Scientist: The target is the bacterial flagellar biosynthesis repressor FlbT: MPLKVRLKPSEKIVINGAVVTAGDSGATLVLHNKAALLRAKDIMQESDANTPAKRIYFMIMLMYLDPESKQDYMDRYMEFMMDMMSAVQLPPIKKSLSLIHLDVANGDLYRALKTCRAVMKLESELLEYEQTDVETKETAS

The starting nanobody, numbered sequentially along its chain, is: QVQLVESGGGLVQPGRSLRLSCAASGYTISGRYTAWYRQAPGKQRELVASIYGDDFIVYADSVKGRFTISRDNGKNTVYLQMNSLKPEDTAVYYCNVGGSSYWGQGTQVTVSS

A model of the two together, with the target as the first chain:
């Protein structure tokens, strides 16, 4: 099943661990075989994995992009997931963590990454809300 | 030395029930991740059910509503209650504790008329 991937000018993508950059006019790639691919915007650097959800994302990303080392990353993923599961109180986040774990456990790593991006967005919004709530409480008292 | 001893597998007719047990020694399961996986011939091992704490329970879609994972911390044992068994549930079932760290030897479940 061919997969078409459109790249903007100079856009980077990782395909099976190889970094590919489109030329100045962009490109359309046609993949005739299954491949692990992730656009540059969805690649996380280790230094940026500084929240519970981001640490989980980073491990799943490594398992997806480097399947030959998957077992090494799985142990770290389990530690981060268990830590986050123990800390989370909000039901929508608990549900999303359960879906991520089901996908990871069954090897559906791309889908797990998509769900984890949604969790990271909610995590970011909660941190912003908590800062706003603290500022509101200070002015009201 | 961590040991996981699975029991309760067997041959049953479709629609019947089985209860699998995994008794742990050398490892305290209370408050920790425990799971059941299964592997049918020619297939990859897949998650059936997992439990972390009392609140994080995950089921594969194929078993949701039919299987129940539970544990008894006093007996240091995790269970899988399997109701309404189908031929598709035929597999070797494995207990897992501590994430990827510890696995049982597996117990065969065969559902056949």
């Amino acid at each position: 099943m061919p997969l078409k991937v459109r790249l903007k000018p100079s856009e980077k993508i990782v395909i099976n661990g190889a970094v590919v950059t489109a030329g100045d006019s962009g490109a359309t790639l046609v993949l005739h075989n299954k491949a692990a691919l992730l656009r540059a915007k969805d690649i996380m650097q280790e230094s940026d994995a500084n929240t519970p959800a981001k640490r989980i994302y980073f491990m799943i990303m490594l398992m997806y992009l480097d399947p030959e080392s998957k077992q090494d990353y799985m142990d770290r993923y389990m530690e981060f997931m268990m830590d986050m599961m123990s800390a989370v109180q909000l039901p929508p986040i608990k549900k999303s963590l359960s879906l991520i774990h089901l996908d990871v456990a069954n090897g559906d790593l791309y889908r797990a990454l998509k769900t984890c991006r949604a969790v990271m967005k909610l995590e970011s919004e909660l941190l912003e809300y908590e800062q706003t709530d603290v500022e509101t409480k200070e002015t009201a008292s | 030395q961590v040991q996981l001893v699975e029991s309760g597998g067997g041959l049953v007719q479709p629609g019947r029930s089985l209860r699998l047990s995994c008794a742990a020694s050398g490892y305290t399961i209370s408050g920790r991740y425990t799971a059941w996986y299964r592997q049918a011939p020619g297939k990859q091992r897949e998650l059936v059910a997992s439990i972390y704490g009392d609140d994080f329970i995950v089921y594969a879609d194929s078993v949701k509503g039919r299987f129940t994972i539970s544990r008894d911390n006093g007996k240091n044992t995790v269970y899988l209650q399997m109701n309404s068994l189908k031929p598709e549930d035929t597999a070797v079932y494995y207990c897992n504790v501590g994430g990827s760290s510890y696995w049982g030897q597996g117990t065969q479940v065969t559902v056949s008329s």

Colleague: All structures and outcomes here come from computational predictions of the interface, not from measurements.

Scientist: The first round is F56T, in the nanobody's CDR2, where Phe56 rests against the target's Met85, Lys94 and Leu97. What happens?

Colleague: The modelled interface deteriorates, and the starting design remains the incumbent. The variant has no reliable pose, so its contacts are unknown. A small polar side chain may suit this greasy patch poorly in the starting arrangement.

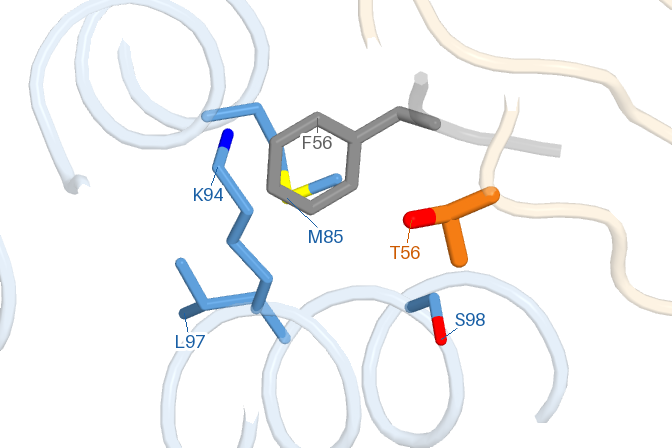
F56T near the target's Met85, Lys94, Leu97 and Ser98, with the old side chain gray, the new one orange and target residues blue. The close-ups each come from a single predicted structure, whose polar contacts are dashed; the text follows the consensus of the predictions, so the two can differ.

Scientist: What about Y33S in CDR1? Tyr33 lies against the target's Met78, Met82 and His101, and hydrogen-bonds to that histidine.

Colleague: It is predicted to be damaging, with no dependable placement of the nanobody. Serine keeps a hydroxyl but probably cannot reach the histidine or cover the methionines.

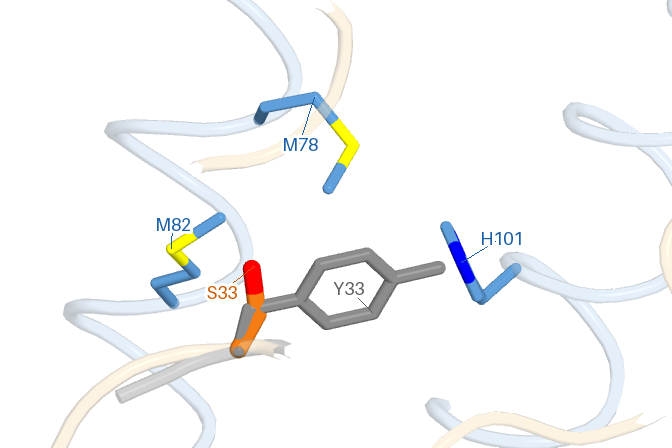
Y33S, overlaid on the earlier design's pose, with the target's Met78, Met82 and His101.

Scientist: In CDR3, Ser100 hydrogen-bonds to the target's Asp75. How does S100A fare?

Colleague: Predicted affinity is lower, and the pose is uncertain. Alanine lacks the hydroxyl that donates to the carboxylate, which may explain it.

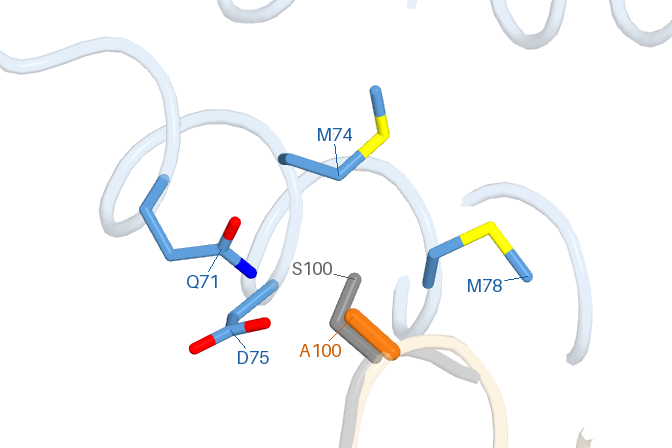
S100A with the target's Gln71, Met74, Asp75 and Met78.

Scientist: And F56L, at the ring that meets the target's Met85, Lys94 and Leu97?

Colleague: That is a predicted loss, again without a trustworthy pose. Leucine is hydrophobic, so greasiness alone seems insufficient here; the ring's shape may matter in this design.

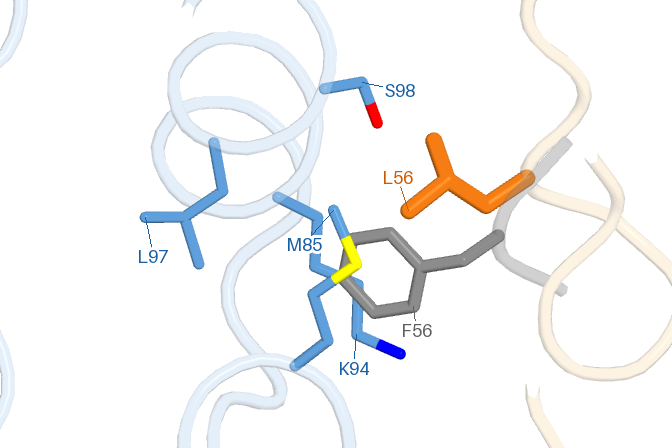
F56L beside the target's Met85, Lys94, Leu97 and Ser98.

Scientist: S100N puts an amide in place of the hydroxyl bonded to the target's Asp75. What follows?

Colleague: The modelled interface deteriorates, and no clear binding position emerges. Asparagine can donate hydrogen bonds, but its length and geometry may not fit here.

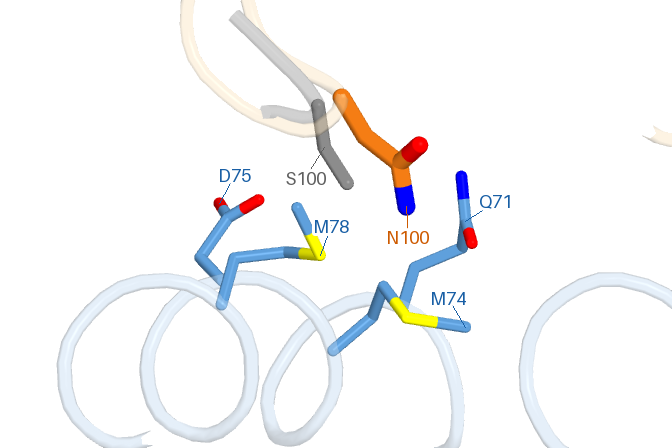
S100N, overlaid on the earlier design's pose, with the target's Gln71, Met74, Asp75 and Met78.

Scientist: And S100G, removing the side chain that meets the target's Asp75?

Colleague: Another predicted loss with an unresolved pose. Together, these substitutions suggest that a compact hydroxyl suits this spot in the starting design.

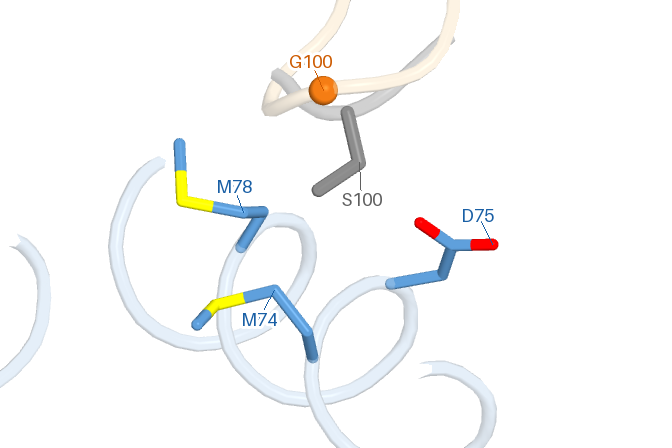
S100G, overlaid on the earlier design's pose, with the target's Met74, Asp75 and Met78.

Scientist: Y33F keeps the ring against the target's Met78, Met82 and His101, but drops the hydroxyl. What is the outcome?

Colleague: Predicted affinity is lower, and the complex cannot be placed with confidence. Since neither serine nor phenylalanine substitutes, the position probably needs both the ring and the hydrogen bond to His101.

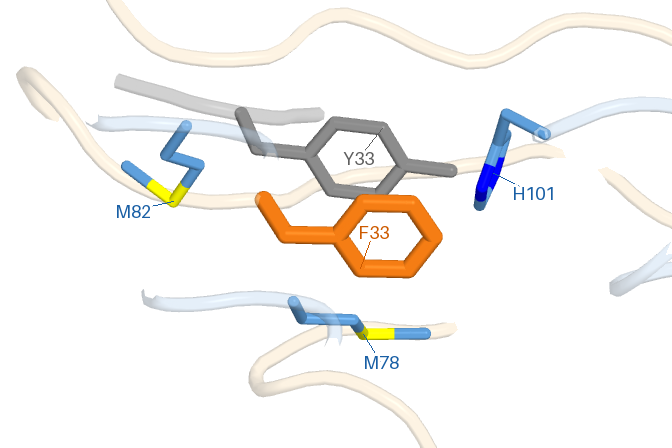
Y33F with the target's Met78, Met82 and His101.

Scientist: Next is T34S in CDR1. Thr34 has no consistent contact with the target.

Colleague: The modelled interface improves, and this becomes the incumbent. Ser34 makes no lasting contact either, so contacts don't explain the gain. An indirect effect on neighbouring Tyr33 is only a guess.

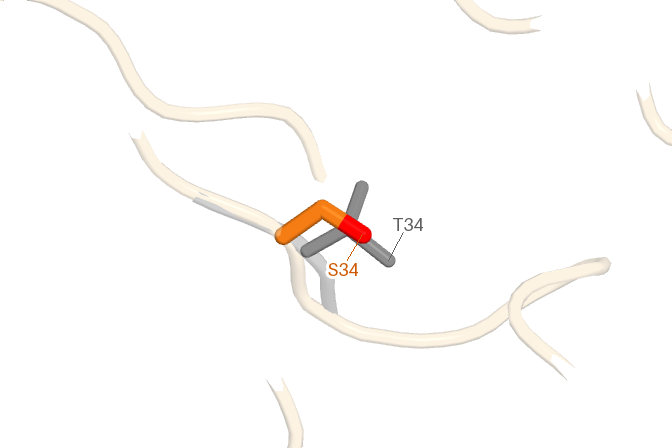
T34S, with no target residue close enough to draw.

Scientist: With Ser34 in place, what does S50I do? Ser50, in CDR2, just grazes the target's His101.

Colleague: It brings a large predicted loss and no credible pose. A bulky, branched side chain may crowd the space around the histidine.

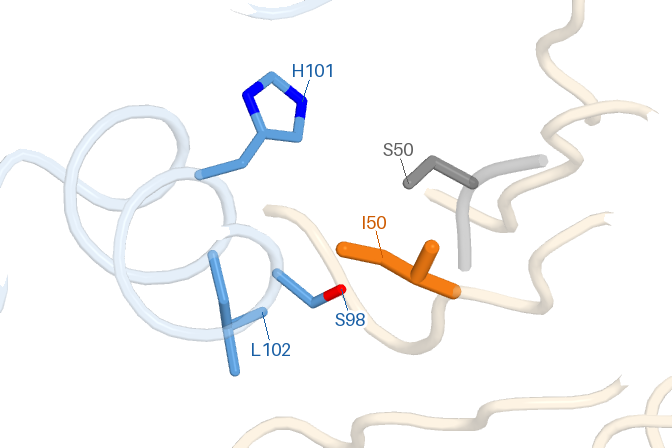
S50I with the target's Ser98, His101 and Leu102.

Scientist: What about V58N in CDR2, where Val58 sits against the target's Ser98 and Leu102?

Colleague: Predicted affinity is much lower, and the pose is unreliable. Valine gives the leucine a nonpolar partner, whereas an amide there would probably shed water without finding compensating hydrogen bonds.

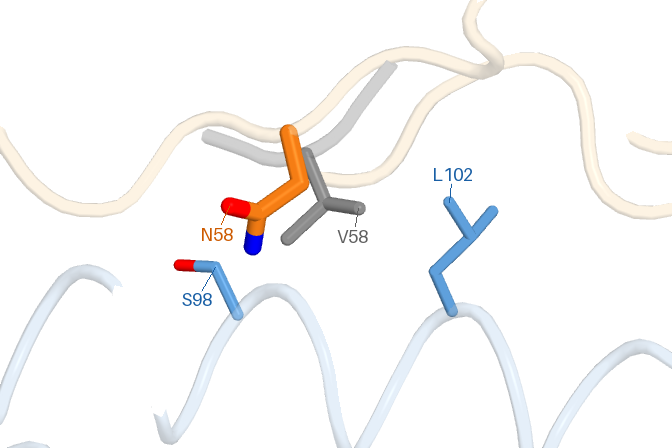
V58N, overlaid on the earlier design's pose, with the target's Ser98 and Leu102.

Scientist: Now G99N in CDR3. Gly99 only brushes the target's Met78 and Met82.

Colleague: This is predicted to be advantageous, and the incumbent now carries Ser34 and Asn99. Asn99 leans on Met78 and makes a backbone hydrogen bond to the target's Gln71, which may help anchor the loop.

Other contacts shift too. The nanobody's Phe56 gains the target's Met81 and His101, and Val58 also reaches His101. Its Tyr52 leaves the target's Met85 and Ser86, and its Asp55 loses a salt bridge to Lys94. The gain could reflect this wider resettling.

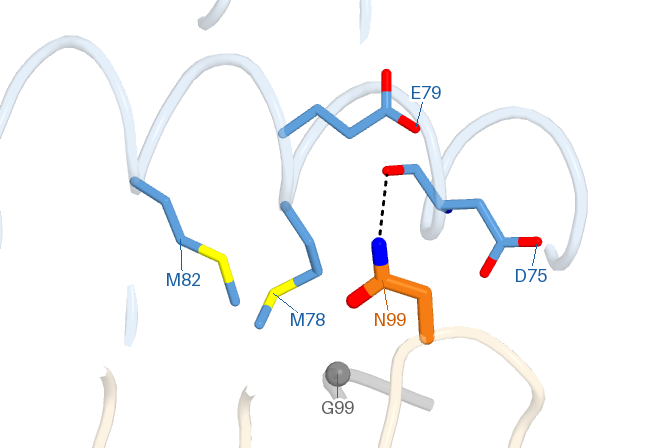
G99N with the target's Asp75, Met78, Glu79 and Met82.

Scientist: How about Y52L in CDR2? Tyr52 currently rests on the target's Met82.

Colleague: The modelled interface improves greatly, and Leu52 joins the incumbent. It nestles against both Met78 and Met82 of the target. The nanobody's Phe56 trades His101 for Leu97 and Ser98, while its framework Tyr37 comes against the target's Ala105. A compact aliphatic side chain likely fits between the flexible methionines better than tyrosine, letting the surrounding surfaces settle.

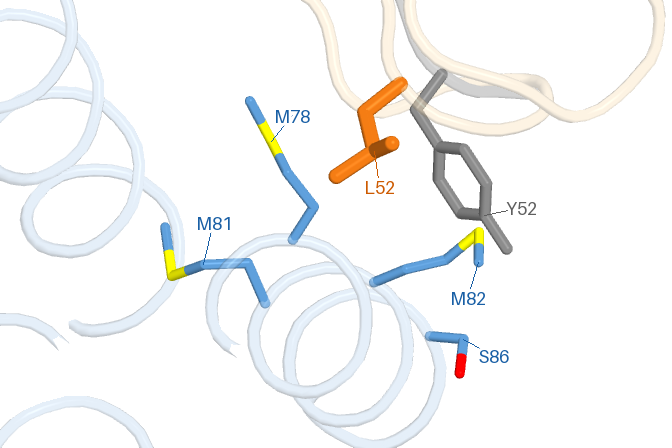
Y52L with the target's Met78, Met81, Met82 and Ser86.

Scientist: R32K changes a CDR1 arginine that has no regular contact with the target. Any effect?

Colleague: It is predicted to be tolerated, and the incumbent stays. Lysine keeps the positive charge and likewise makes no persistent contact.

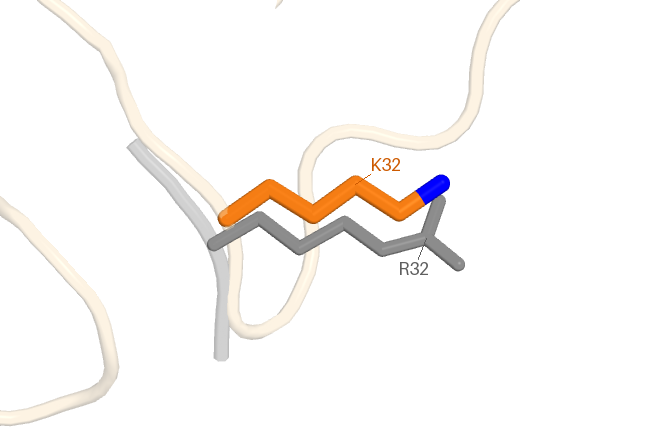
R32K, with no target residue close enough to draw.

Scientist: And Y59F in CDR2, where Tyr59 lightly touches the target's Leu102?

Colleague: Predicted affinity is essentially unchanged, so the mutation is not kept. Phe59 makes the same glancing contact, suggesting the hydroxyl contributes little. The nanobody's Tyr37 gains a hydrogen bond to the backbone of the target's Ala105, without evident benefit.

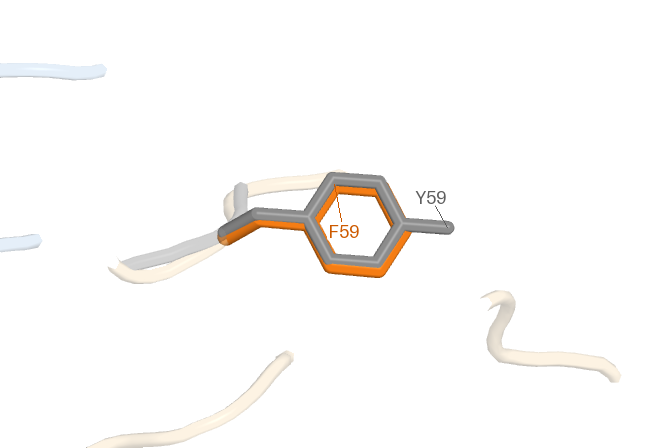
Y59F, with no target residue close enough to draw.

Scientist: N99G restores the original glycine. In the incumbent, Asn99 contacts the target's Met78, hydrogen-bonds to Asp75 and has the backbone bond to Gln71. What happens?

Colleague: The modelled interface holds about level, and the incumbent keeps Asn99. Glycine loses those bonds and only skims the target's Met74 and Met78. Asparagine's earlier advantage thus seems to depend on context, perhaps fading once Leu52 also covers Met78.

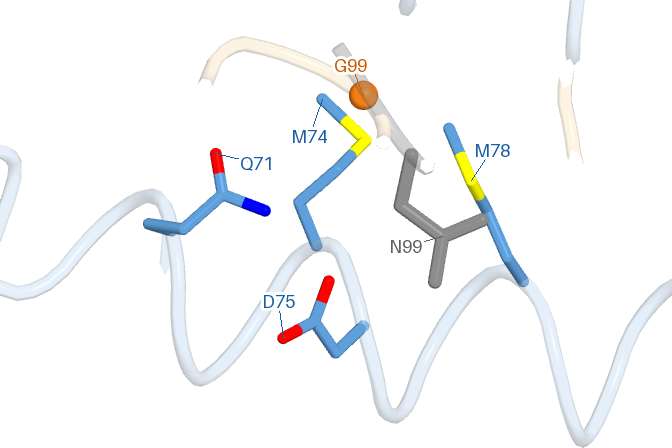
N99G with the target's Gln71, Met74, Asp75 and Met78.

Scientist: What about F56G? Phe56 now lies across the target's Met81, Met85, Leu97 and Ser98.

Colleague: There is no clear predicted gain or loss, and Phe56 stays. Gly56 scarcely reaches Met85, but the nanobody's Leu52 picks up the target's Met85 and His101, while Asn99 loses its bond to Asp75. Leu52 may compensate for the missing ring. Threonine and leucine were tried at 56 in the starting design, so the ring's importance may depend on the other mutations.

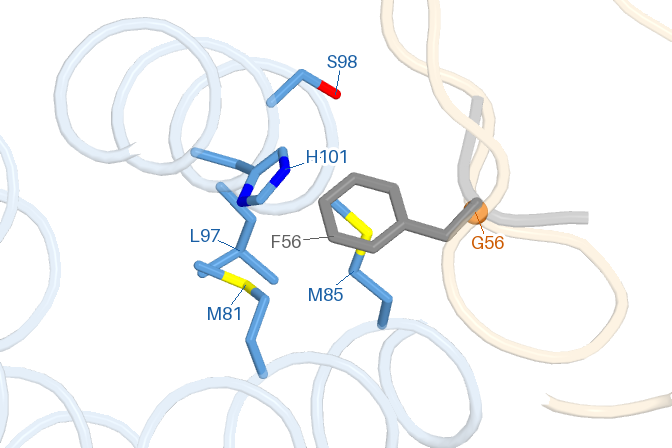
F56G with the target's Met81, Met85, Leu97, Ser98 and His101.

Scientist: S50D puts a carboxylate where Ser50 grazes the target's His101. How does it do?

Colleague: It is predicted to be severely damaging. Asp50 does hydrogen-bond to His101, and Leu52 gains contact with that histidine, but the nanobody's Tyr33 loses both its bond and its packing there. Phe56 also loses the target's Met81. The new bond apparently displaces a more valuable interaction, and burying a charge may add to the cost. Taken with isoleucine, this suggests little room beyond serine.

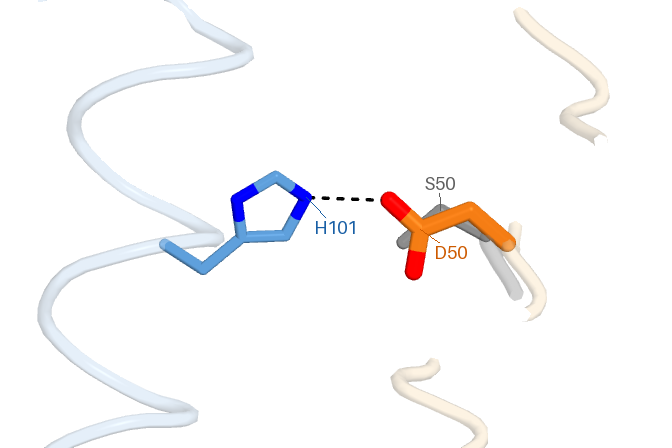
S50D beside the target's His101.

Scientist: And N99F, replacing the asparagine that touches the target's Met78 and bonds to Gln71 and Asp75?

Colleague: The modelled interface deteriorates. Phe99 spreads over the target's Met74, Tyr77, Met78, His101 and Val104, and the nanobody's Ser100 meets Met74. The hydrogen bonds at 99 vanish, but glycine also lacks them and is tolerated, so the ring's bulk is the likelier problem.

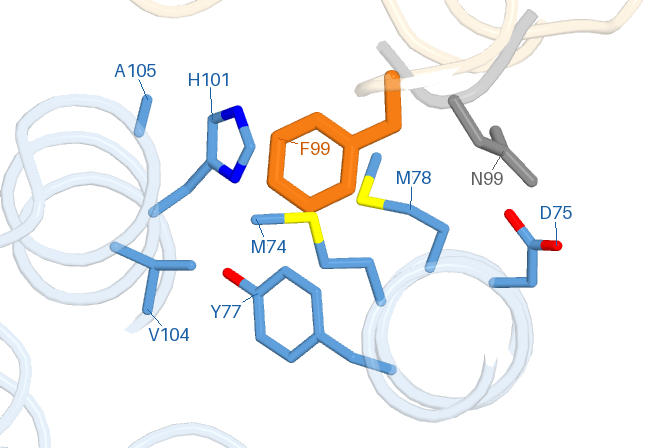
N99F with the target's Met74, Asp75, Tyr77, Met78, His101, Val104 and Ala105.

Scientist: Which design is best overall?

Colleague: The one with T34S, G99N and Y52L. Its modelled interface is confident and far better than the starting one. Its sequence is: QVQLVESGGGLVQPGRSLRLSCAASGYTISGRYSAWYRQAPGKQRELVASILGDDFIVYADSVKGRFTISRDNGKNTVYLQMNSLKPEDTAVYYCNVGNSSYWGQGTQVTVSS

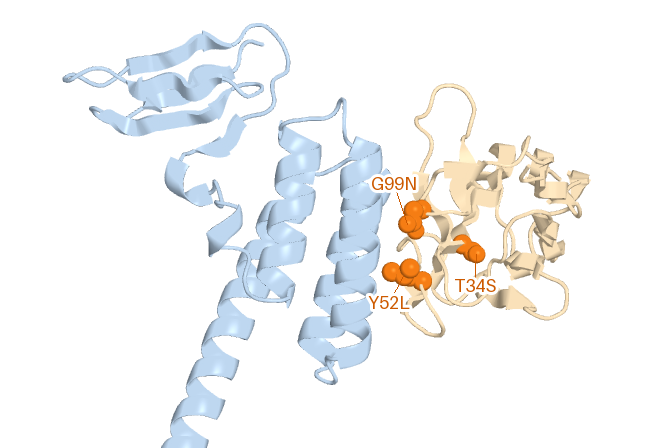
The final complex, with the target pale blue, the nanobody pale orange and the side chains that differ from the start as orange spheres.

Scientist: So what does this target want from a binder?

Colleague: The predictions favor close nonpolar packing on its methionine-rich helical surface, with well-placed hydrogen bonds. On the nanobody, that means tyrosine at 33 for the target's Met78 and His101, leucine at 52 for Met78 and Met82, and a small hydrophobe such as valine at 58 for Ser98, His101 and Leu102. Framework Tyr37 and Leu47 cover the target's Ala105, and Leu47 also meets Leu102 and makes a backbone bond to Asn106, though neither position is varied.

Serine is favored at 34 for unclear reasons, and at 100, although its bond to Asp75 is not seen in the final interface. Phe56 and Asn99 contact the target, yet each can individually become glycine in the final design with little predicted change.

The predictions argue against bulk or negative charge at 50, a polar amide at 58, a large ring at 99, and anything that separates Tyr33 from the target's His101.